The target is a YqcC-like domain-containing protein from Alteromonas.

Target sequence: MNQANSSRHLAFINALEQLEAVMQQDGVWPDEVPNDQALKNAIGSKVPFAADCFSFEAWLAFVFIPKMRILLSQSHPIPAMQITPAAEVYLSPANQSTLSALKNIDDIASGDIG

Starting minibinder: SSLREILEMIIKGLREIQQGLVAQVKEVYRKMSETESKKEWRRLDAELQRLKEEFQEAGSRIWEIEALMQ

Predicted complex (target, then binder):
Amino acid sequence: MNQANSSRHLAFINALEQLEAVMQQDGVWPDEVPNDQALKNAIGSKVPFAADCFSFEAWLAFVFIPKMRILLSQSHPIPAMQITPAAEVYLSPANQSTLSALKNIDDIASGDIG
Amino acid sequence: SSLREILEMIIKGLREIQQGLVAQVKEVYRKMSETESKKEWRRLDAELQRLKEEFQEAGSRIWEIEALMQ
């Protein structure tokens, strides 16, 4: 029975909604949507976070969040992830709400209890 | 196999390099927030861009090695 996974899935869904909200509040949500070819290139990138063709913010908005929503809708297990180190490199520390939301996502994905 | 073990050790080293780069980036951001000198700010920004490139390169190497282990 996957009752514990269902609770983590709900928590993760809520964390993704919060991430989108705080990215908009911090002004880091991208202004423009990538065209289909740019999105295909980012999805197929062999570089972590598609850093060769997308900003970190664009990767979050157009690759990470949509991919996780699909996985959750399919009841797929939440994959292990550690996004916070990259976020601390690529985002200005002025974006504390976005950084905190990403740390929460990492914690939920790892199953850590603080 | 001993090849897999060697590749795993290389990945671990690359991840440790990335941890050091995170710490260096944080220090650069801190210095940028404290400086009032435009010249020093530009030097720090250039250093920041180099550190970001090193972080990306280490990550790309990790992914390449992981692909070989599949």

Every structure and binding outcome described here is computed, and none has been measured.

## Mutant 1

What does Q56T+W63M, on the binder's second helix, do to the starting design?

Prediction: The mutant is expected to bind more tightly. Q56 rested against target V47 and A51, whereas the shorter T56 hydrogen-bonds to target Y90. M63 keeps tryptophan's contacts with the target loop at K46, V47 and P48, using a slimmer, more flexible side chain. Either change could explain the gain, and both carry forward in the running best.

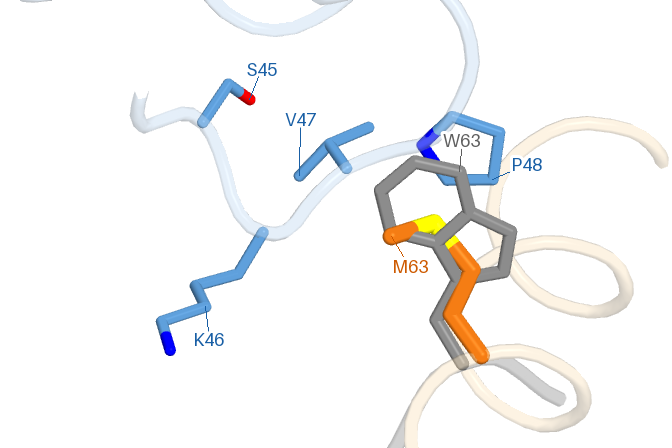
W63M beside target K46, V47 and P48, with the old side chain in gray, the new one in orange and target residues in blue. In every panel, a dashed line is a polar contact in that particular model; the text counts only contacts that most of the models share.

## Mutant 2

How does the running best respond to K26Y+T56W+G59R?

Prediction: The modelled interaction gets much weaker, and the binder cannot be placed reliably. Tyrosine cannot keep K26's salt bridge to target E88, and tryptophan lacks the hydroxyl that T56 offers target Y90. Arginine may also crowd target P48, which G59 only grazes.

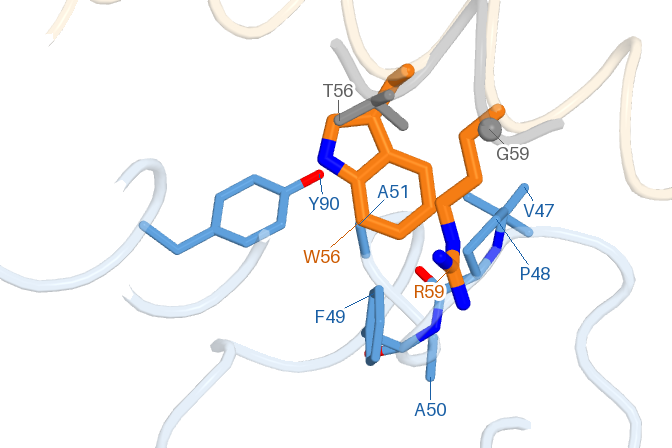
T56W and G59R overlaid on the earlier pose, near target V47, P48 and Y90.

## Mutant 3

What happens with K26R+Y29F+K52Y?

Prediction: Binding is expected to be far weaker. Arginine keeps K26's charge, but phenylalanine drops the hydroxyl of Y29, which hydrogen-bonds to the backbone of target V89. K52Y puts a rigid ring where a flexible chain lay along target V89 and Y90. Either could matter, though there is no dependable model of the complex to check.

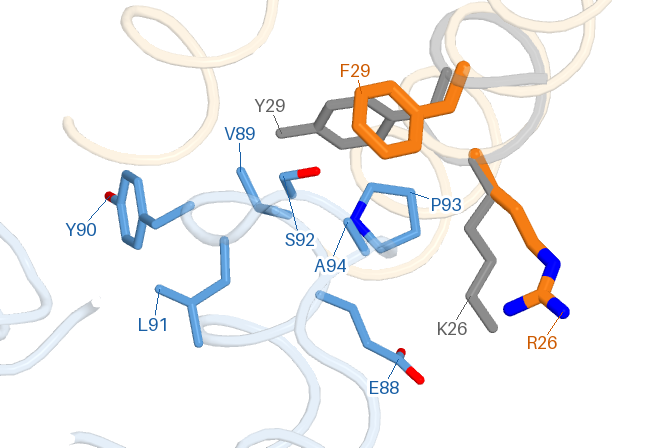
Y29F and K26R overlaid on the earlier pose, beside target E88, V89, S92 and P93.

## Mutant 4

Does K26W+Y29M+M63V help or hurt?

Prediction: It is expected to hurt badly, leaving the binding geometry uncertain. The new side chains can supply neither K26's salt bridge to target E88 nor Y29's hydrogen bond to target V89. Valine may also be too short to span target K46, V47 and P48 as M63 does.

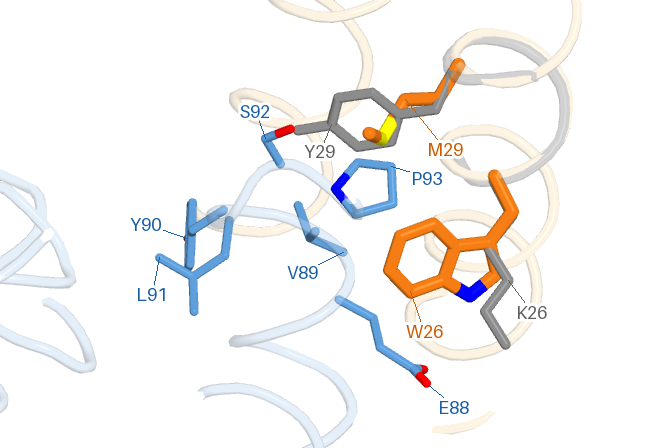
Y29M and K26W overlaid on the earlier pose, along target E88 to P93.

## Mutant 5

What comes of Q19M+I65L?

Prediction: Computed binding is essentially unchanged. Q19 had no lasting contact with the target, while M19 reaches target P85. Binder position 65 stays out of the interface with either side chain. The added nonpolar contact brings no clear gain in this pairing, so neither mutation is kept.

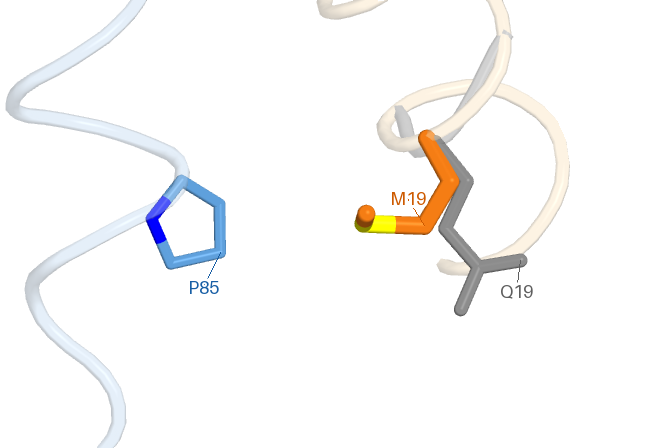
Q19M next to target P85.

## Mutant 6

How does the neighboring pair G59Q+S60Y fare?

Prediction: It is computed to be strongly unfavorable. G59 and S60 only brushed the target loop around P48, and both replacements now lean on that proline. Binder V22 gains a contact with target E88, but M63 loses its contact with target K46. The extra bulk may nudge the helix out of its better fit.

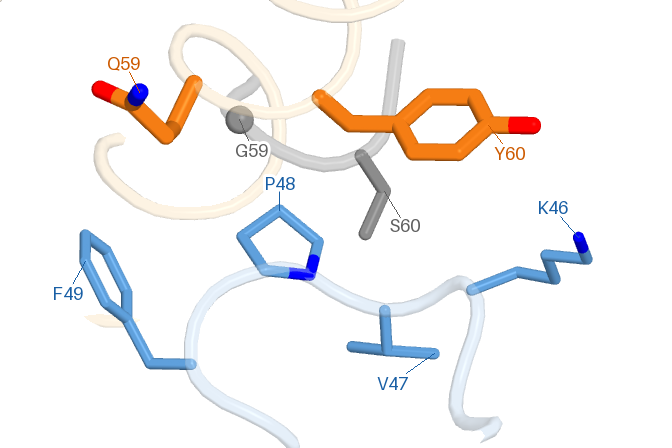
S60Y and G59Q beside target K46, V47, P48 and F49.

## Mutant 7

What is the effect of L7Y+Q19M+T56D?

Prediction: Modelled binding is sharply reduced, and no trustworthy arrangement emerges. Q19M was tolerated in mutant 5, so suspicion falls on the other two. Aspartate puts a charge, potentially costly to bury, where neutral T56 bonds to target Y90. L7 has no regular target contact, but tyrosine there could disturb the binder's own fold.

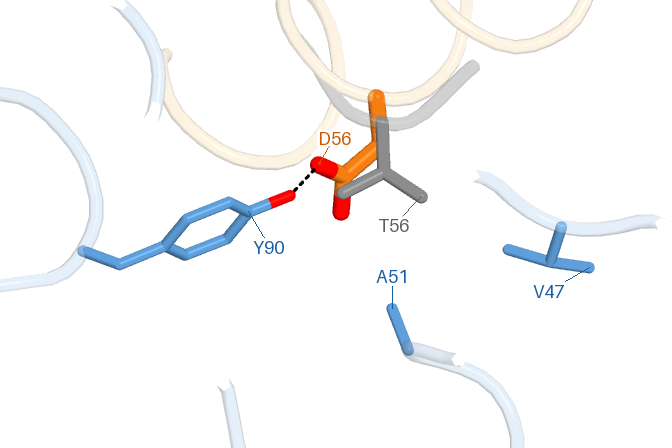
T56D among target V47, A51 and Y90.

## Mutant 8

Where does V25F+F55Y+M63S lead?

Prediction: This mutant is expected to bind much more weakly, and its position on the target is unresolved. Binder V25 touches target V89, while F55 nestles among target P85, A86, V89 and Y90. That largely nonpolar patch may have little room for another ring or a hydroxyl. Serine also gives up most of the surface that M63 presents to the target loop.

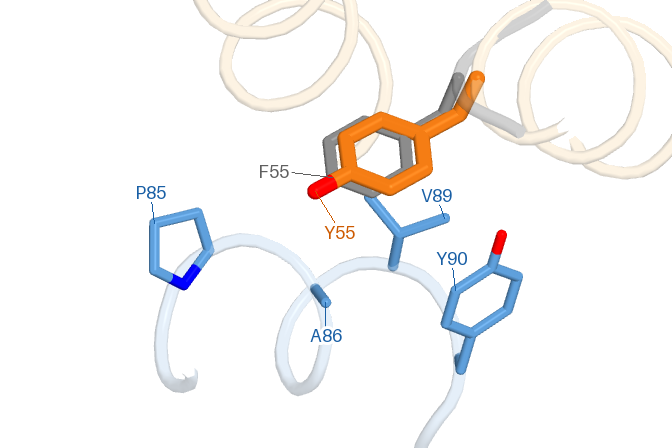
F55Y with target P85, A86, V89 and Y90.

## Mutant 9

What about the branched side chains of Y29V+T56I+M63V?

Prediction: The modelled interaction weakens greatly, with no convincing placement for the binder. Valine and isoleucine cannot reproduce the side-chain hydrogen bonds from Y29 to target V89 and from T56 to target Y90. M63V also shortens the reach toward the target loop, so the loss may be shared.

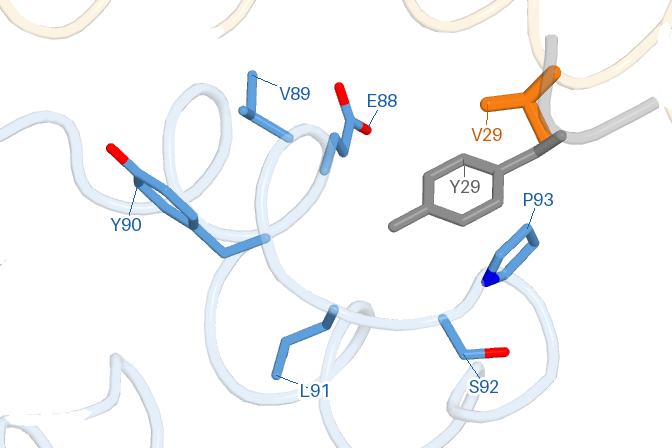
Y29V alongside target V89, S92 and P93.

## Mutant 10

How does V25Y+K52V+F55V compare with the running best?

Prediction: It is computed to be far less favorable. All three original residues touch target V89, and K52 and F55 also meet target Y90. Enlarging one while shortening the other two plausibly spoils their joint fit, although the mutant complex is too uncertain to show how.

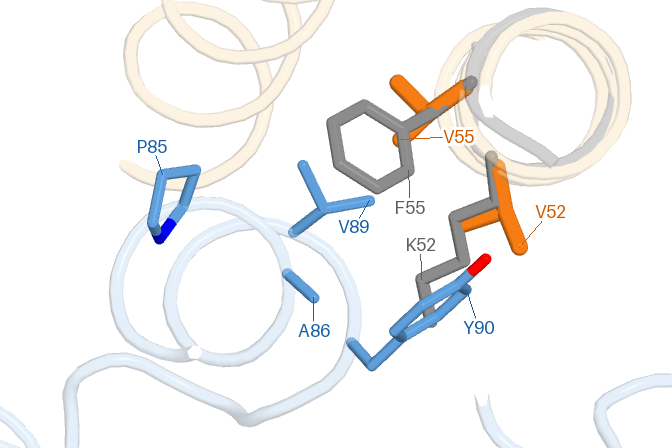
F55V and K52V overlaid on the earlier pose, near target P85, A86, V89 and Y90.

## Mutant 11

What follows from V22R+V25E+S60M?

Prediction: Expected binding drops steeply, and the binder finds no well-defined seat. V22 and V25 cover target P85 and V89, respectively, and those nonpolar residues are probably poor partners for charged replacements. Any effect of S60M, near target V47 and P48, cannot be separated out.

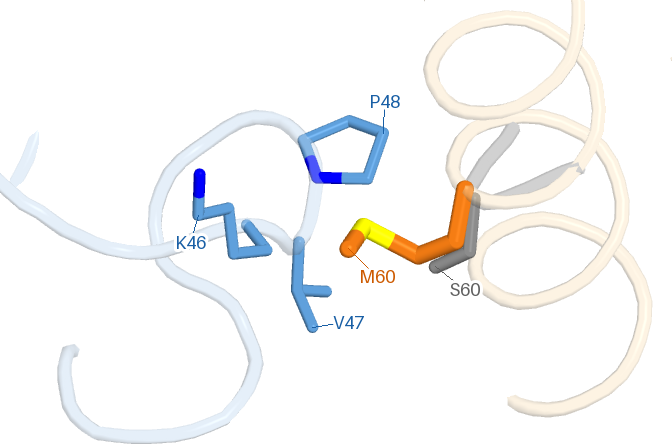
S60M overlaid on the earlier pose, beside target K46, V47 and P48.

## Mutant 12

Which way does F55M+M63W move binding?

Prediction: The modelled interaction becomes much weaker, and its geometry is unclear. W63 contacted the target loop in the starting design, which makes F55M a reasonable suspect: methionine may not cover target P85, A86, V89 and Y90 as a flat ring does. However, M63W also undoes part of mutant 1, so both could contribute.

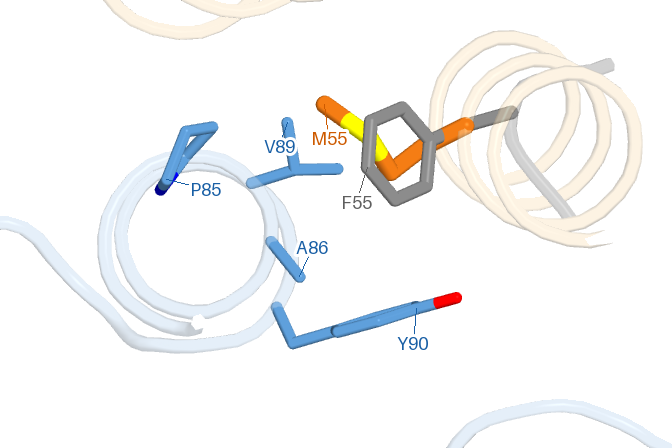
F55M facing target P85, A86, V89 and Y90.

## Mutant 13

What does Y29R+F55G+M63I do?

Prediction: It is expected to hurt severely, and yields no reliable complex. Glycine removes F55's ring from the target helix and tends to destabilize a helix that contains it. Arginine replaces the Y29 ring lying against target S92 and P93, and isoleucine changes the shape offered to the target loop at K46 to P48. Mutant 1 remains the running best.

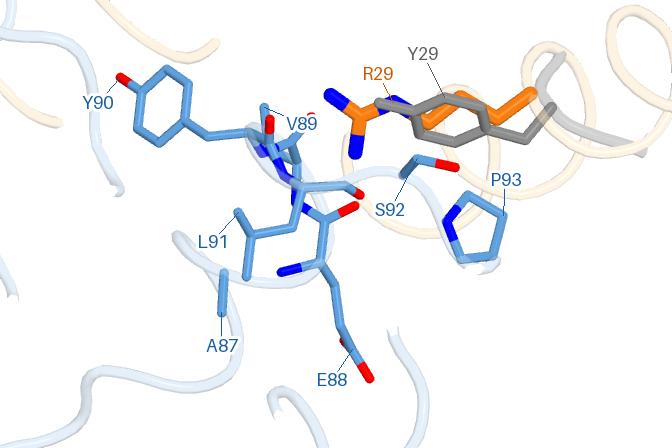
Y29R overlaid on the earlier pose, near target V89, L91, S92 and P93.

## Mutant 14

How does M9A+Q19M+S60V turn out?

Prediction: Modelled binding is improved. S60 only skimmed target V47 and P48, whereas V60 settles against V47. M19 again reaches target P85, binder V22 picks up target E88, and position 9 stays off the interface. Since Q19M brought no clear gain in mutant 5, the compact valine pairing is a plausible cause, though it is not tested alone. All three mutations join the running best.

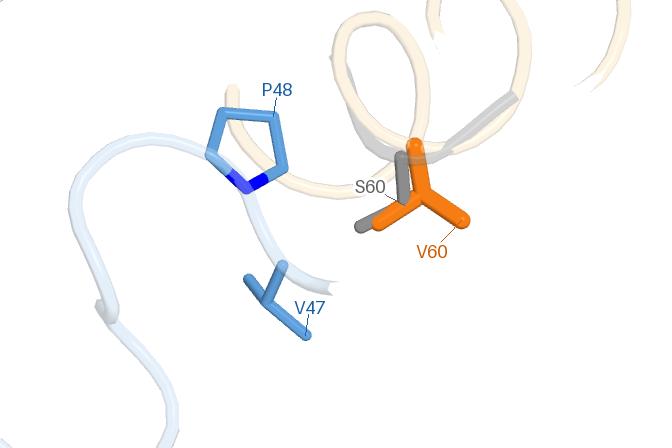
S60V next to target V47 and P48.

## Mutant 15

What changes with I10E+E16A+E53R?

Prediction: The mutant is expected to bind more tightly. None of these binder positions makes a lasting target contact before or after, so contacts do not explain the gain. A more positive net charge or altered helix stability might contribute. This mutant becomes the running best.

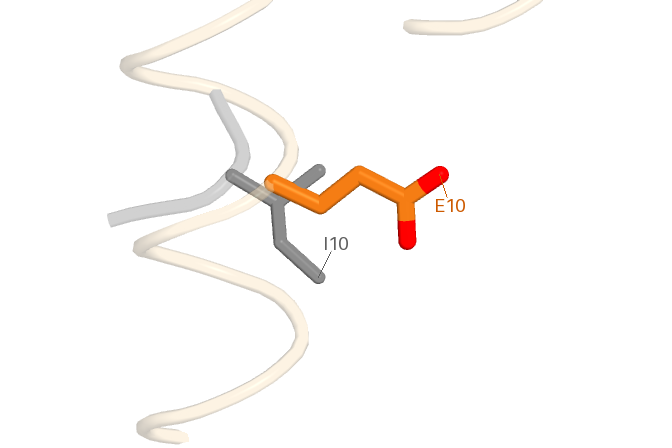
I10E on the binder, with no target residue near enough to draw.

## Mutant 16

What results from F55W+V60F+M63W?

Prediction: The combination is computed to be highly unfavorable. W55 keeps target A86, V89 and Y90 but loses P85. F60 adds target A51 to its V47 contact, and W63 hydrogen-bonds to the backbone of target K46 while losing V47. On the binder's first helix, Y29 gains a contact with target L91, but M19 and V22 let go of target P85, and V22 also loses target E88. The larger rings may lever that part of the helix away. These mutations are not kept.

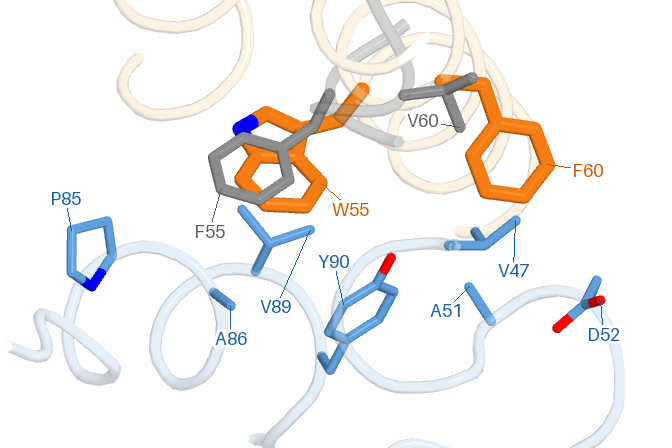
F55W and V60F among target V47, A51, P85, V89 and Y90.

## What this target wants

The best design overall is mutant 15, which carries M9A+I10E+E16A+Q19M+E53R+Q56T+S60V+W63M. It is predicted to bind far more tightly than the starting design, with a confidently modelled interface.

Final sequence: SSLREILEAEIKGLRAIQMGLVAQVKEVYRKMSETESKKEWRRLDAELQRLKREFTEAGVRIMEIEALMQ

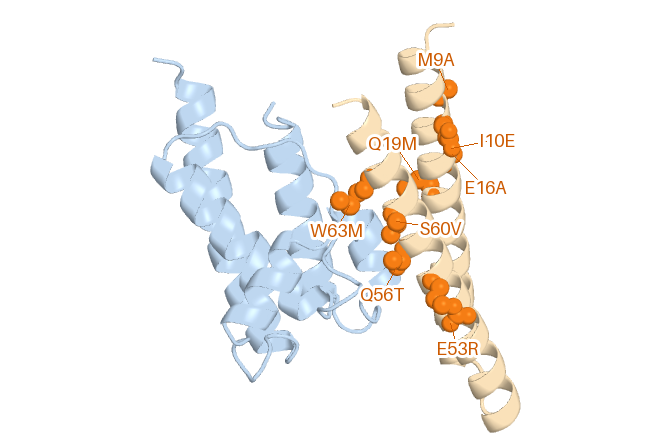
The final complex, with the target in pale blue, the binder in pale orange and side chains that differ from the start as orange spheres.

The predictions favor close nonpolar cover for target P85, A86, V89 and Y90. The binder supplies this through phenylalanine at 55, small valines at 22 and 25, and the long chains of M19 and K52. Polar contacts surround that patch: the positive K26 pairs with target E88, Y29 hydrogen-bonds to the backbone of target V89 and L91, and the small, neutral T56 bonds to target Y90. Against the target loop at K46 to P48, the favored binder residues are the moderately sized, hydrophobic V60 and M63.

Because the mutations come in groups, preferences at single positions remain inferences. The predictions disfavor combinations that remove those polar contacts, replace F55, put charges at binder positions 22 and 25, or add bulky side chains at 25, 59 and 60.